Interviewer: The surface this antibody Fv covers is a helical stretch, with neighbouring loops and a little strand, on a eumetazoan trafficking protein particle complex subunit.

The target sequence is: MAVCVSVIGKENSPLYVWVGSGREELHLHYLAHTGLDVIQEKITSVTKTPGDTRDLYLGLLYATEEYKVFGYTTNTRIKFVIITDAANTTLRDNEIRMMFRRLHSLYTNVVCNPFYIPGHQISSREFDKGVAALVAGN

The starting binder is: VH: QITLKESGPTLVKPTQTLTLTCTVSGFDLSRSWIHWIRQPPGKALEWLGVITDTGSGGYNAAFMSRLTITKDNSKNQVVLTMNNMDPVDTATYYCARFKKFTRLFAYWGQGTLVTVSS VL: DIQMTQSPSSLSASVGDRVTITCKASQDIRKSLAWYQQKPGKAPKLLIYDASKLQTGVPDRFSGSGYGTDFTFTISSLQPEDIATYFCQQGKRFSLTFGQGTKLEIK

Backbone model:
């Protein structure tokens, strides 16, 4: 299942980090950090095709023996990273894509709040509950 | 070319605070993780901690009560501060950086020996 | 913490000999293991990463193998310049930990 969910701002500052219970936070931070380098490479090397502006899912960024790291970027250069156990065969690519779409919707609700300051950490009970539901498979 | 170089005092008295500086070049410090590792004379290397790309620190539990790592991206400097030094802290101190996609150290500074004695 | 235990602690061999050093991890680290060479007064030099992959610029007489908890480092034909201390490091979990080292000398 998902073990880490991250929302990362335009300047690569962490806006939100969720780590599964019993997981090593520093380790997962490093995996997400390494994933940002891969996101930058994919963004730079992939020229958008006219008419294909809505597929922001970058897919698998890289894997280790223990984890798979997936990426997604918005048109406003906000990045999402989802990390799963490598041995997890229950989450297929389409399901990961749908998880990112749900995360993007949750993020959009946060930035639509006029009291939210873009670039600051996300502190929202609804966002927390949304991420909890997303990682639980709901 | 990636380089790291440690600098600071070579002699510290017990109970004093050690401050070491790692000056880096050849890469973007603001997007990098820099580690501190020490080696007491004739003994195994010990990982002390890391300053992350976002500026947060991660520390070995054995040292976390007296260890702080900070950085100044504009000066390409990472600073180790270790309080309450003791003679057992006599060691060569290194700053180091991972090989990309691993947690294994491909890039090391030359090291600086710090002696803690009266 | 994951403890790394090397054997032997010291080793004497002749030029041309095959040298073998072992490293045992207290927990499964899969292939997340490095081997370093350290000469007196110098920083460690990475030789082998991910248990068996040779770092760029390292002679192919150096090799590594293993998976899980038991790892082996080999010098196929010892050269005079290979006098050093060799040690392993696990990269599976923070805090990162190192073996105590094997001092290699020429007979």
């Amino acid at each position: 299942m998902a073990v880490c969910v991250s929302v990362i701002g335009k300047e690569n500052s962490p806006l939100y980090v969720w780590v599964g219970s019993g997981r090593e936070e520093l380790h997962l931070h490093y995996l997400a950090h390494t994933g940002l380098d891969v996101i930058q490479e994919k963004i730079t090397s992939v020229t958008k095709t006219p008419g294909d502006t809505r597929d922001l899912y970058l897919g698998l960024l890289y894997a280790t023996e223990e984890y798979k790291v997936f990426g997604y970027t918005t048109n406003t250069r906000i990045k999402f990273v989802i990390i799963t156990d490598a041995a997890n065969t229950t989450l297929r690519d389409n399901e990961i894509r749908m998880m990112f779409r749900r995360l993007h919707s949750l993020y959009t609700n946060v930035v639509c709040n006029p009291f939210y300051i873009p670039g600051h950490q996300i502190s929202s009970r609804e966002f927390d509950k949304g991420v909890a539901a997303l990682v639980a498979g709901n | 070319q990636i380089t790291l170089k440690e600098s600071g005092p070579t002699l510290v008295k017990p109970t004093q605070t050690l401050t070491l500086t790692c000056t880096v070049s050849g890469f973007d410090l603001s997007r990098s993780w820099i580690h501190w590792i020490r080696q007491p004379p004739g003994k195994a290397l010990e990982w002390l901690g890391v300053i992350t790309d976002t500026g947060s620190g991660g520390y070995n539990a054995a040292f976390m009560s007296r260890l702080t790592i900070t950085k100044d991206n504009s000066k390409n400097q990472v600073v180790l501060t270790m309080n309450n030094m003791d003679p057992v802290d006599t060691a060569t101190y290194y700053c180091a950086r991972f090989k990309k996609f691993t947690r294994l150290f491909a890039y090391w500074g030359q090291g600086t020996l710090v002696t803690v004695s009266s | 913490d994951i403890q790394m235990t090397q054997s032997p602690s010291s080793l004497s061999a002749s030029v041309g000999d095959r040298v073998t050093i072992t490293c045992k991890a207290s927990q499964d680290i899969r292939k997340s293991l490095a081997w370093y060479q350290q000469k007196p007064g110098k920083a460690p030099k990475l030789l082998i990463y991910d248990a068996s992959k040779l770092q760029t610029g390292v002679p192919d007489r150096f090799s590594g193998s293993g998976y899980g908890t038991d790892f082996t480092f080999t010098i196929s034909s010892l050269q005079p310049e290979d006098i050093a201390t060799y040690f392993c490091q696990q990269g599976k979990r923070f805090s990162l930990t190192f073996g105590q080292g094997t001092k290699l000398e020429i007979k």

What does that surface offer?

Designer: The helical part presents Leu26, His27, His29, Tyr30, His33 and Thr34, with acidic Glu24, Glu65 and Glu66 in the loops. Those are target residues; binder residues always carry HC or LC, for heavy or light chain, and are numbered sequentially along each chain. All structures and binding outcomes here are predictions, with no measurements behind them.

Interviewer: HC G58F replaces a glycine that grazes Leu26. Is this design worse at binding than the parent sequence, meaning the best so far?

Designer: Yes, it is predicted to be worse. The ring lies against Glu25 and Leu26, but HC Thr52 leaves His29, so the bulk may displace the loop.

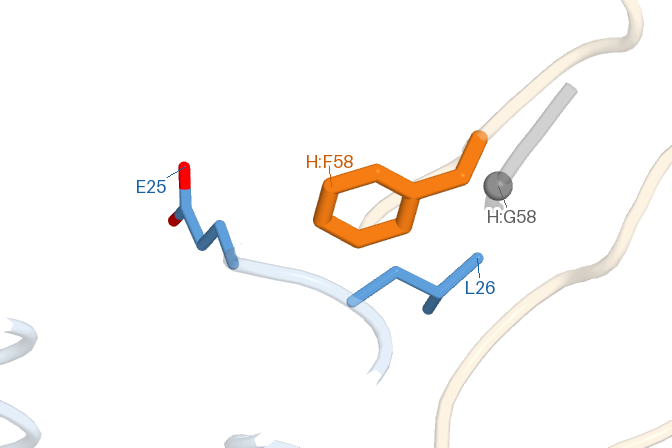
HC G58F beside Glu25 and Leu26, with the old side chain gray, the new one orange and target residues blue. In every panel, a dashed line is a polar contact in that particular model; some don't hold up in repeat predictions, and the text doesn't count them.

Interviewer: HC W33V shrinks a tryptophan resting on Leu26, His29, Tyr30 and His33. Briefly, what does that do to binding?

Designer: It impairs predicted binding severely. No reliable pose emerges; valine is probably too small to span that patch.

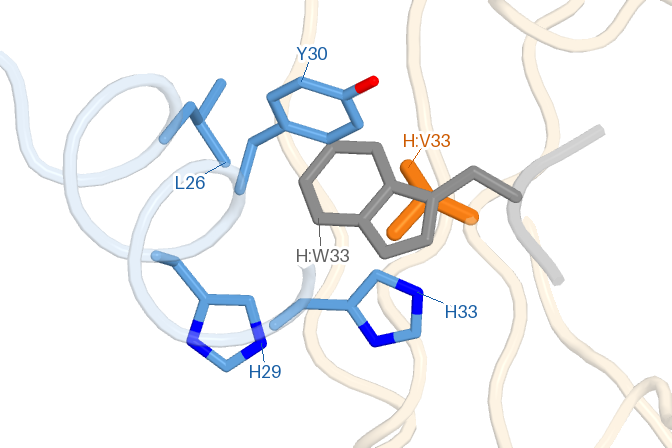
HC W33V with target Leu26, His29, Tyr30 and His33.

Interviewer: What's the verdict on HC W33F, facing the same residues?

Designer: Indifferent, with no real change predicted. Phenylalanine loses Leu26 but keeps His29, Tyr30 and His33, suggesting that an aromatic ring supplies most of what is needed.

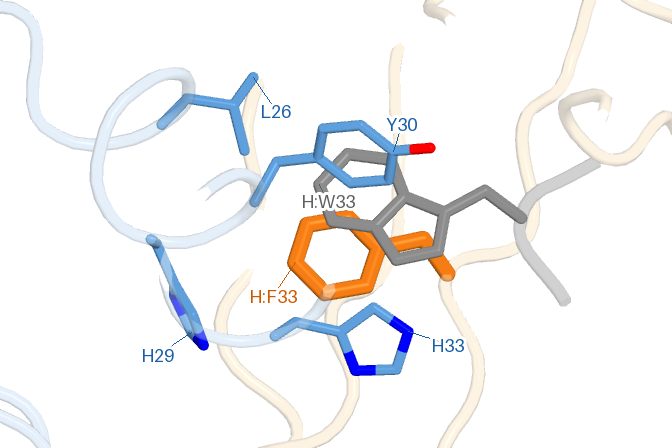
HC W33F with target Leu26, His29, Tyr30 and His33.

Interviewer: In HC V50L+T54W+F101L, the old valine touches Leu26, the threonine Pro14, and the phenylalanine Thr34, Val38 and Tyr62. Would you expect a looser hold?

Designer: Yes, I'd expect a far looser one. No dependable complex is modelled. Tryptophan might crowd the area around Pro14, but the edits can't be separated.

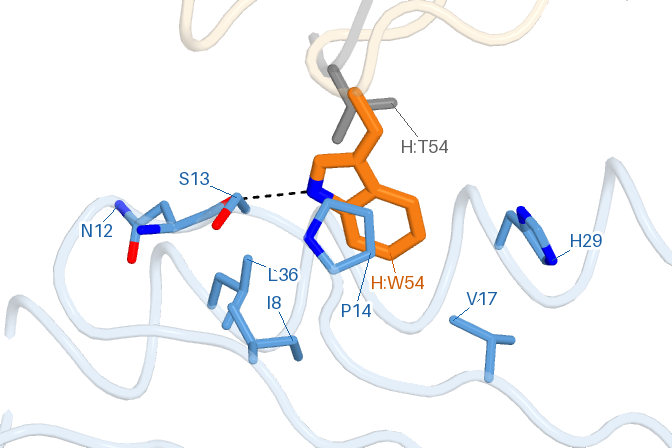
HC T54W amid target residues including Asn12, Pro14 and His29.

Interviewer: Take HC R31H with LC R93E+F94I. HC Arg31 brushes Asn12 and His33, and LC Arg93 brushes Glu24. LC Phe94 sits against Glu24, Leu26 and His27, with a backbone hydrogen bond to Glu24. Does this outperform the parent sequence?

Designer: No, it underperforms badly in the prediction, with no trustworthy pose. Losing the ring or putting an acid near Glu24 could each contribute.

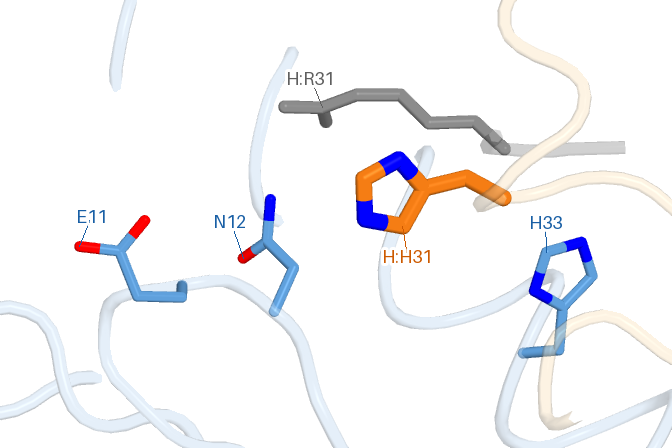
HC R31H near target Glu11, Asn12 and His33.

Interviewer: HC F98L changes a residue leaning on Tyr30. What happens to affinity?

Designer: Predicted affinity rises, and this becomes the parent sequence. Leucine still meets Tyr30. HC Asp53 gains Pro14 and HC Thr54 gains a backbone hydrogen bond to Gln121, while LC Tyr67 loses its bond to Glu65. A smaller side chain may let the heavy chain settle better.

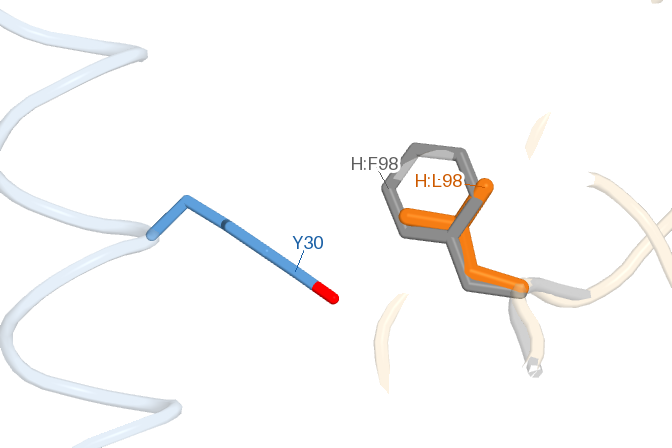
HC F98L beside target Tyr30, with the old binder laid onto the new pose.

Interviewer: Now HC D53H+F101H+R103L. The aspartate hydrogen-bonds to His29 and His33 and touches Pro14. The phenylalanine now covers Thr34, Asp37, Val38 and Glu41, and the arginine bonds to His27 and rests on Tyr30. Is binding worse?

Designer: No, it's predicted to be better, and all three edits are carried forward. HC His53 bonds to His33, HC His101 bonds to Thr34 and touches Tyr62, and HC Leu103 lies against His27 and Tyr30. Backbone hydrogen bonds also appear from HC Arg31 to His33 and HC Lys99 to Tyr30. Polar rings and a nonpolar leucine plausibly suit this partly polar, aromatic surface, though the credit belongs to the set.

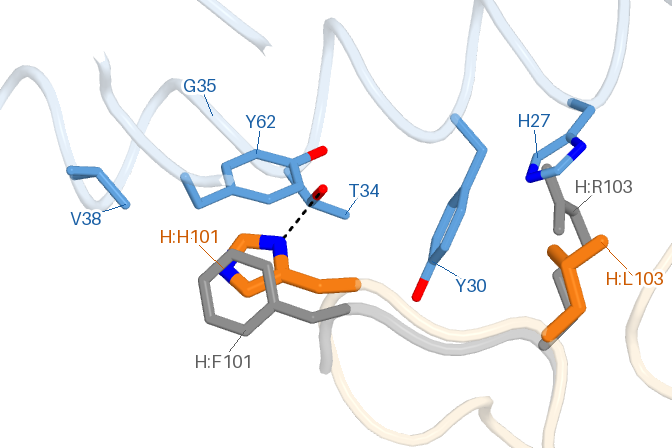
HC F101H+R103L with target His27, Tyr30, Thr34, Val38 and Tyr62, the old binder laid onto the new pose.

Interviewer: LC L96F alters a residue with no stable target contact. Briefly, its effect on binding?

Designer: It improves computed binding and joins the parent sequence. Phenylalanine makes no lasting contact either. LC Ser32 gains a hydrogen bond to Glu65 as LC Tyr67 loses one, and HC Val50 and HC Lys100 slip off Leu26 and Thr34 respectively. The effect is presumably indirect, perhaps through packing between the antibody's chains.

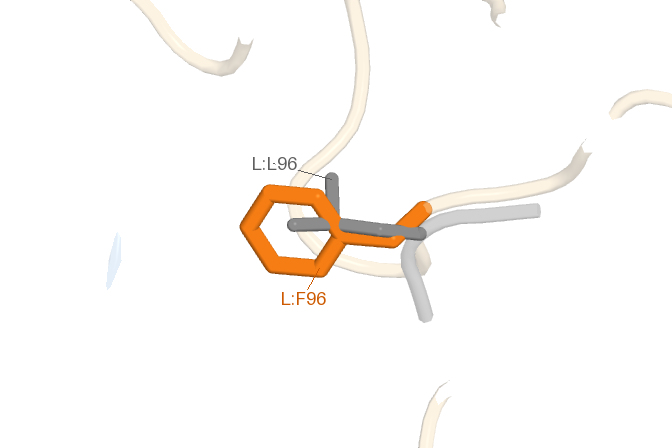
LC L96F, with no target residue close enough to draw.

Interviewer: HC L103Q comes with LC I29V+S95F. The leucine contacts His27 and Tyr30, while the isoleucine skims Glu65 and the serine Glu24. What's the verdict?

Designer: Unfavorable, with much weaker predicted binding. Glutamine bonds to His27 but gives up the packing, and neighbouring heavy-chain links to Tyr30, Thr34 and Asp37 disappear. Neither new light-chain residue makes firm contact. Losing nonpolar cover on Tyr30 may matter, but that edit isn't isolated.

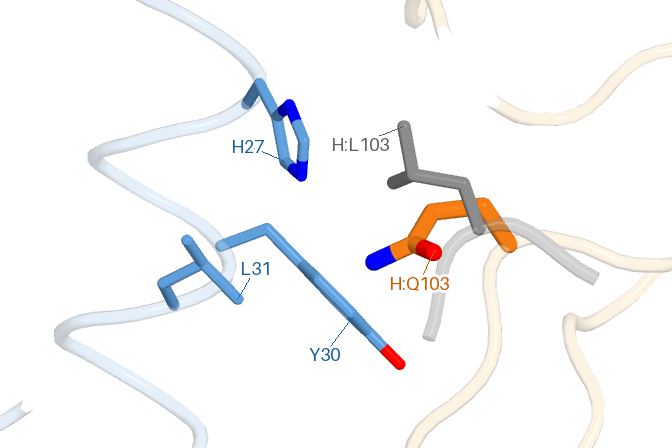
HC L103Q with target His27, Tyr30 and Leu31.

Interviewer: LC S32K replaces the serine bonded to Glu65. Would you expect it to loosen the hold?

Designer: Yes, the modelled hold loosens. Lysine forms a salt bridge with Glu66, but the serine's bond goes, as does the backbone bond from LC Lys31 to Glu65. The new charge pair apparently doesn't repay those losses.

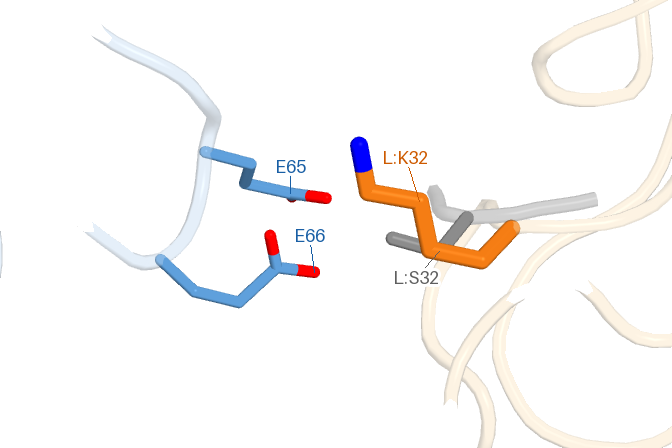
LC S32K beside target Glu65 and Glu66.

Interviewer: HC G58Y+H101F+L103R changes the glycine near Leu26, the histidine on Thr34 and Tyr62, and the leucine on His27 and Tyr30. Does it outperform the parent sequence?

Designer: No, it is predicted to fall far short. Tyrosine reaches Leu26, phenylalanine covers Thr34, Val38 and Tyr62 without a hydrogen bond, and arginine engages His27 and Glu66. HC Lys99 loses Tyr30 and HC Lys100 its salt bridge with Asp37. Both the reversions and the bulk at HC position 58 may cost something.

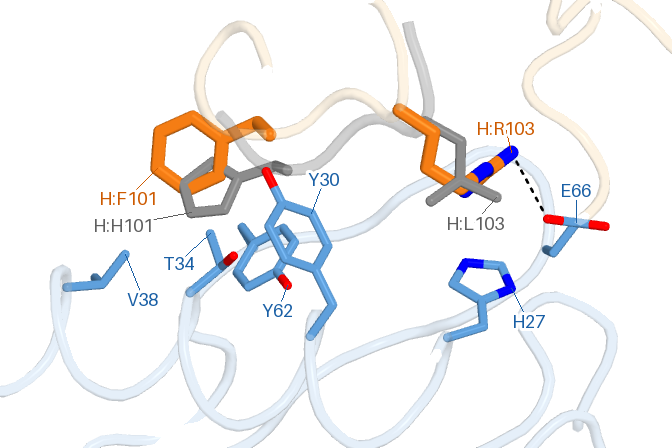
HC H101F+L103R with target His27, Tyr30, Thr34, Val38, Tyr62 and Glu66.

Interviewer: HC L98T+H101F with LC R93S changes the leucine on Tyr30, that same histidine, and an arginine now resting on Glu24. What happens to affinity?

Designer: Computed affinity falls. Threonine hydrogen-bonds to Tyr30, phenylalanine packs without bonding to Thr34, and serine hardly reaches Glu24. HC Lys99 loses Tyr30 and HC Lys100 switches from Asp37 to Glu41, which suggests the loop sits less well.

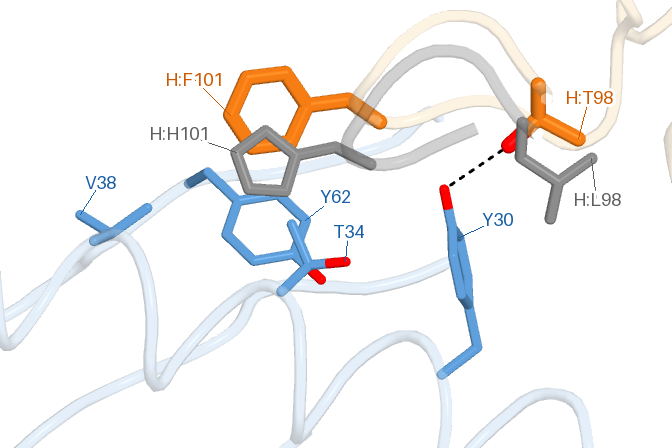
HC L98T+H101F with target Tyr30, Thr34, Val38 and Tyr62.

Interviewer: HC H101F with LC S32K+R93S replaces the partners of Thr34 and Tyr62, of Glu65, and of Glu24. Is this design worse?

Designer: Yes, worse by prediction. Phenylalanine again covers Thr34, Val38 and Tyr62, while the new lysine and serine only graze the target. Every design restoring this phenylalanine loses the HC Lys99 bond to Tyr30 and the Asp37 salt bridge. That hints that histidine positions the loop, although other edits always accompany the swap.

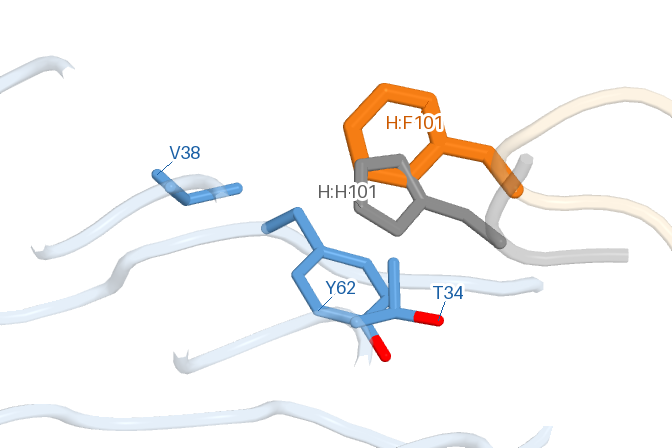
HC H101F with target Thr34, Val38 and Tyr62.

Interviewer: HC R31I changes a residue with a backbone hydrogen bond to His33. Briefly, what about binding?

Designer: No real effect is predicted, so the parent sequence stays. Isoleucine keeps that bond, probably because it doesn't depend on the side chain.

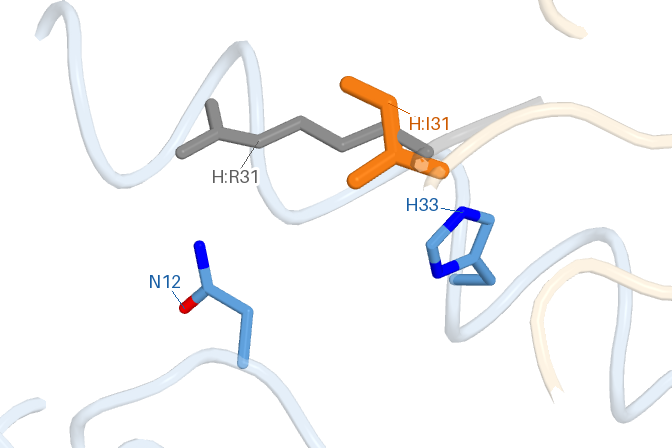
HC R31I near target Asn12 and His33.

Interviewer: LC S95N replaces a serine that scarcely meets Glu24. Your verdict?

Designer: Unfavorable, with weaker modelled binding. Asparagine is just as peripheral, yet LC Arg30 and LC Ser32 lose hydrogen bonds to Glu65. Its own contacts don't explain the result.

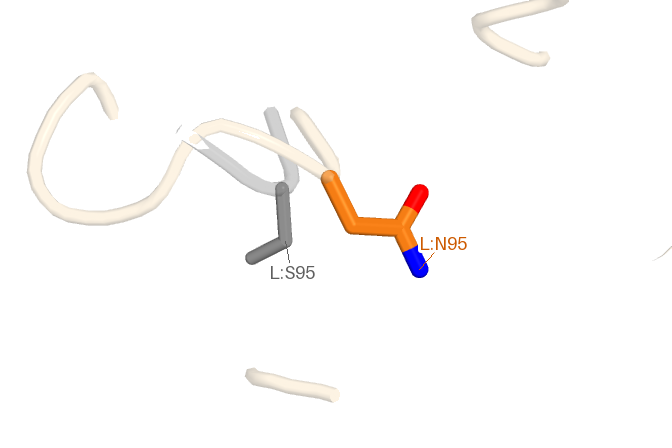
LC S95N, with no target residue near enough to show.

Interviewer: HC L103I swaps the leucine on His27 and Tyr30 for its isomer. Would you expect a looser hold?

Designer: Yes, it is expected to loosen. Isoleucine keeps both partners, but the HC His101 bond shifts to the backbone of Thr34, and LC Lys31 loses its bond to Glu65. Branching nearer the main chain may nudge the loop.

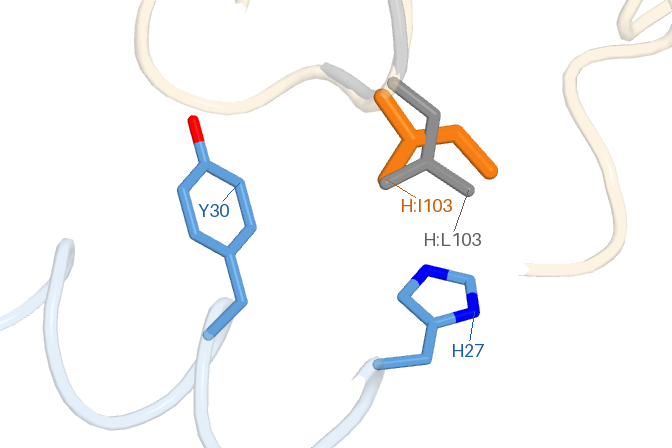
HC L103I against target His27 and Tyr30.

Interviewer: LC K92Y replaces a lysine lying against Glu66. Does it outperform the parent sequence?

Designer: No, it underperforms in the prediction. Tyrosine touches and hydrogen-bonds to Glu66, and LC Tyr67 regains Glu65. However, LC Arg30 and LC Ser32 lose bonds to Glu65, and HC His101 loses its bond to Thr34. The ring's bulk or the missing positive charge could be responsible.

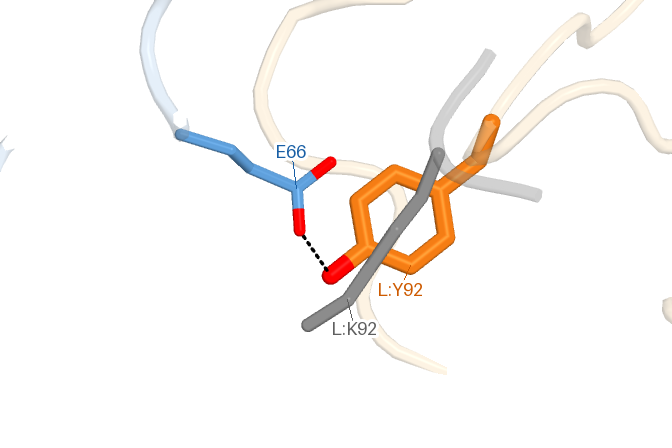
LC K92Y beside target Glu66.

Interviewer: Which design comes out best overall?

Designer: The one carrying HC D53H+F98L+F101H+R103L and LC L96F. It is predicted to bind far better than the start, with a confidently modelled interface.

Its sequence is: VH: QITLKESGPTLVKPTQTLTLTCTVSGFDLSRSWIHWIRQPPGKALEWLGVITHTGSGGYNAAFMSRLTITKDNSKNQVVLTMNNMDPVDTATYYCARLKKHTLLFAYWGQGTLVTVSS VL: DIQMTQSPSSLSASVGDRVTITCKASQDIRKSLAWYQQKPGKAPKLLIYDASKLQTGVPDRFSGSGYGTDFTFTISSLQPEDIATYFCQQGKRFSFTFGQGTKLEIK

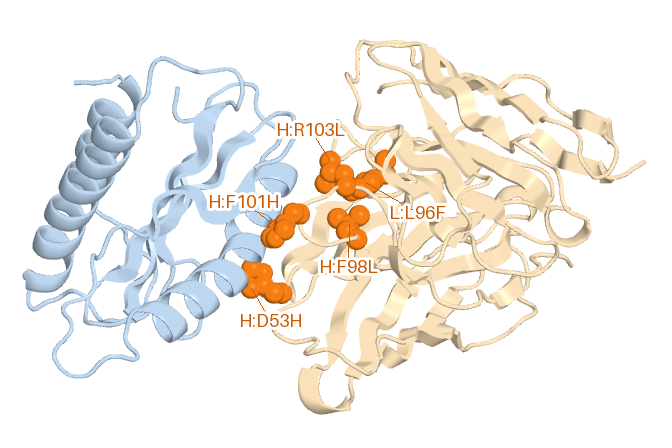
The whole final complex, with the target pale blue, the binder pale orange and side chains that differ from the start as orange spheres.

Interviewer: So what does this target want from a binder?

Designer: The predictions favor well-fitted nonpolar cover around Tyr30: an aromatic ring at HC position 33, and leucines at HC positions 98 and 103. They favor HC His53 and HC His101 hydrogen-bonding to His33 and Thr34, though these are supported only as a set with HC Leu103. Alongside, HC Lys99 bonds to Tyr30 through the backbone and HC Lys100 pairs with Asp37, while HC position 31 tolerates isoleucine.

At the acidic loops, the favored design has LC Arg30, LC Lys31 and a small LC Ser32 on Glu65, and LC Lys92 on Glu66. LC Phe94 links Glu24, Leu26 and His27, and LC Phe96 seems to help indirectly.

The predictions argue against shrinking HC position 33 to valine, putting isoleucine at HC position 103, or enlarging HC Gly58, LC Ser32 or LC Ser95. They also disfavor gaining a new bond to Glu66 at the expense of the existing hydrogen bonds to Glu65.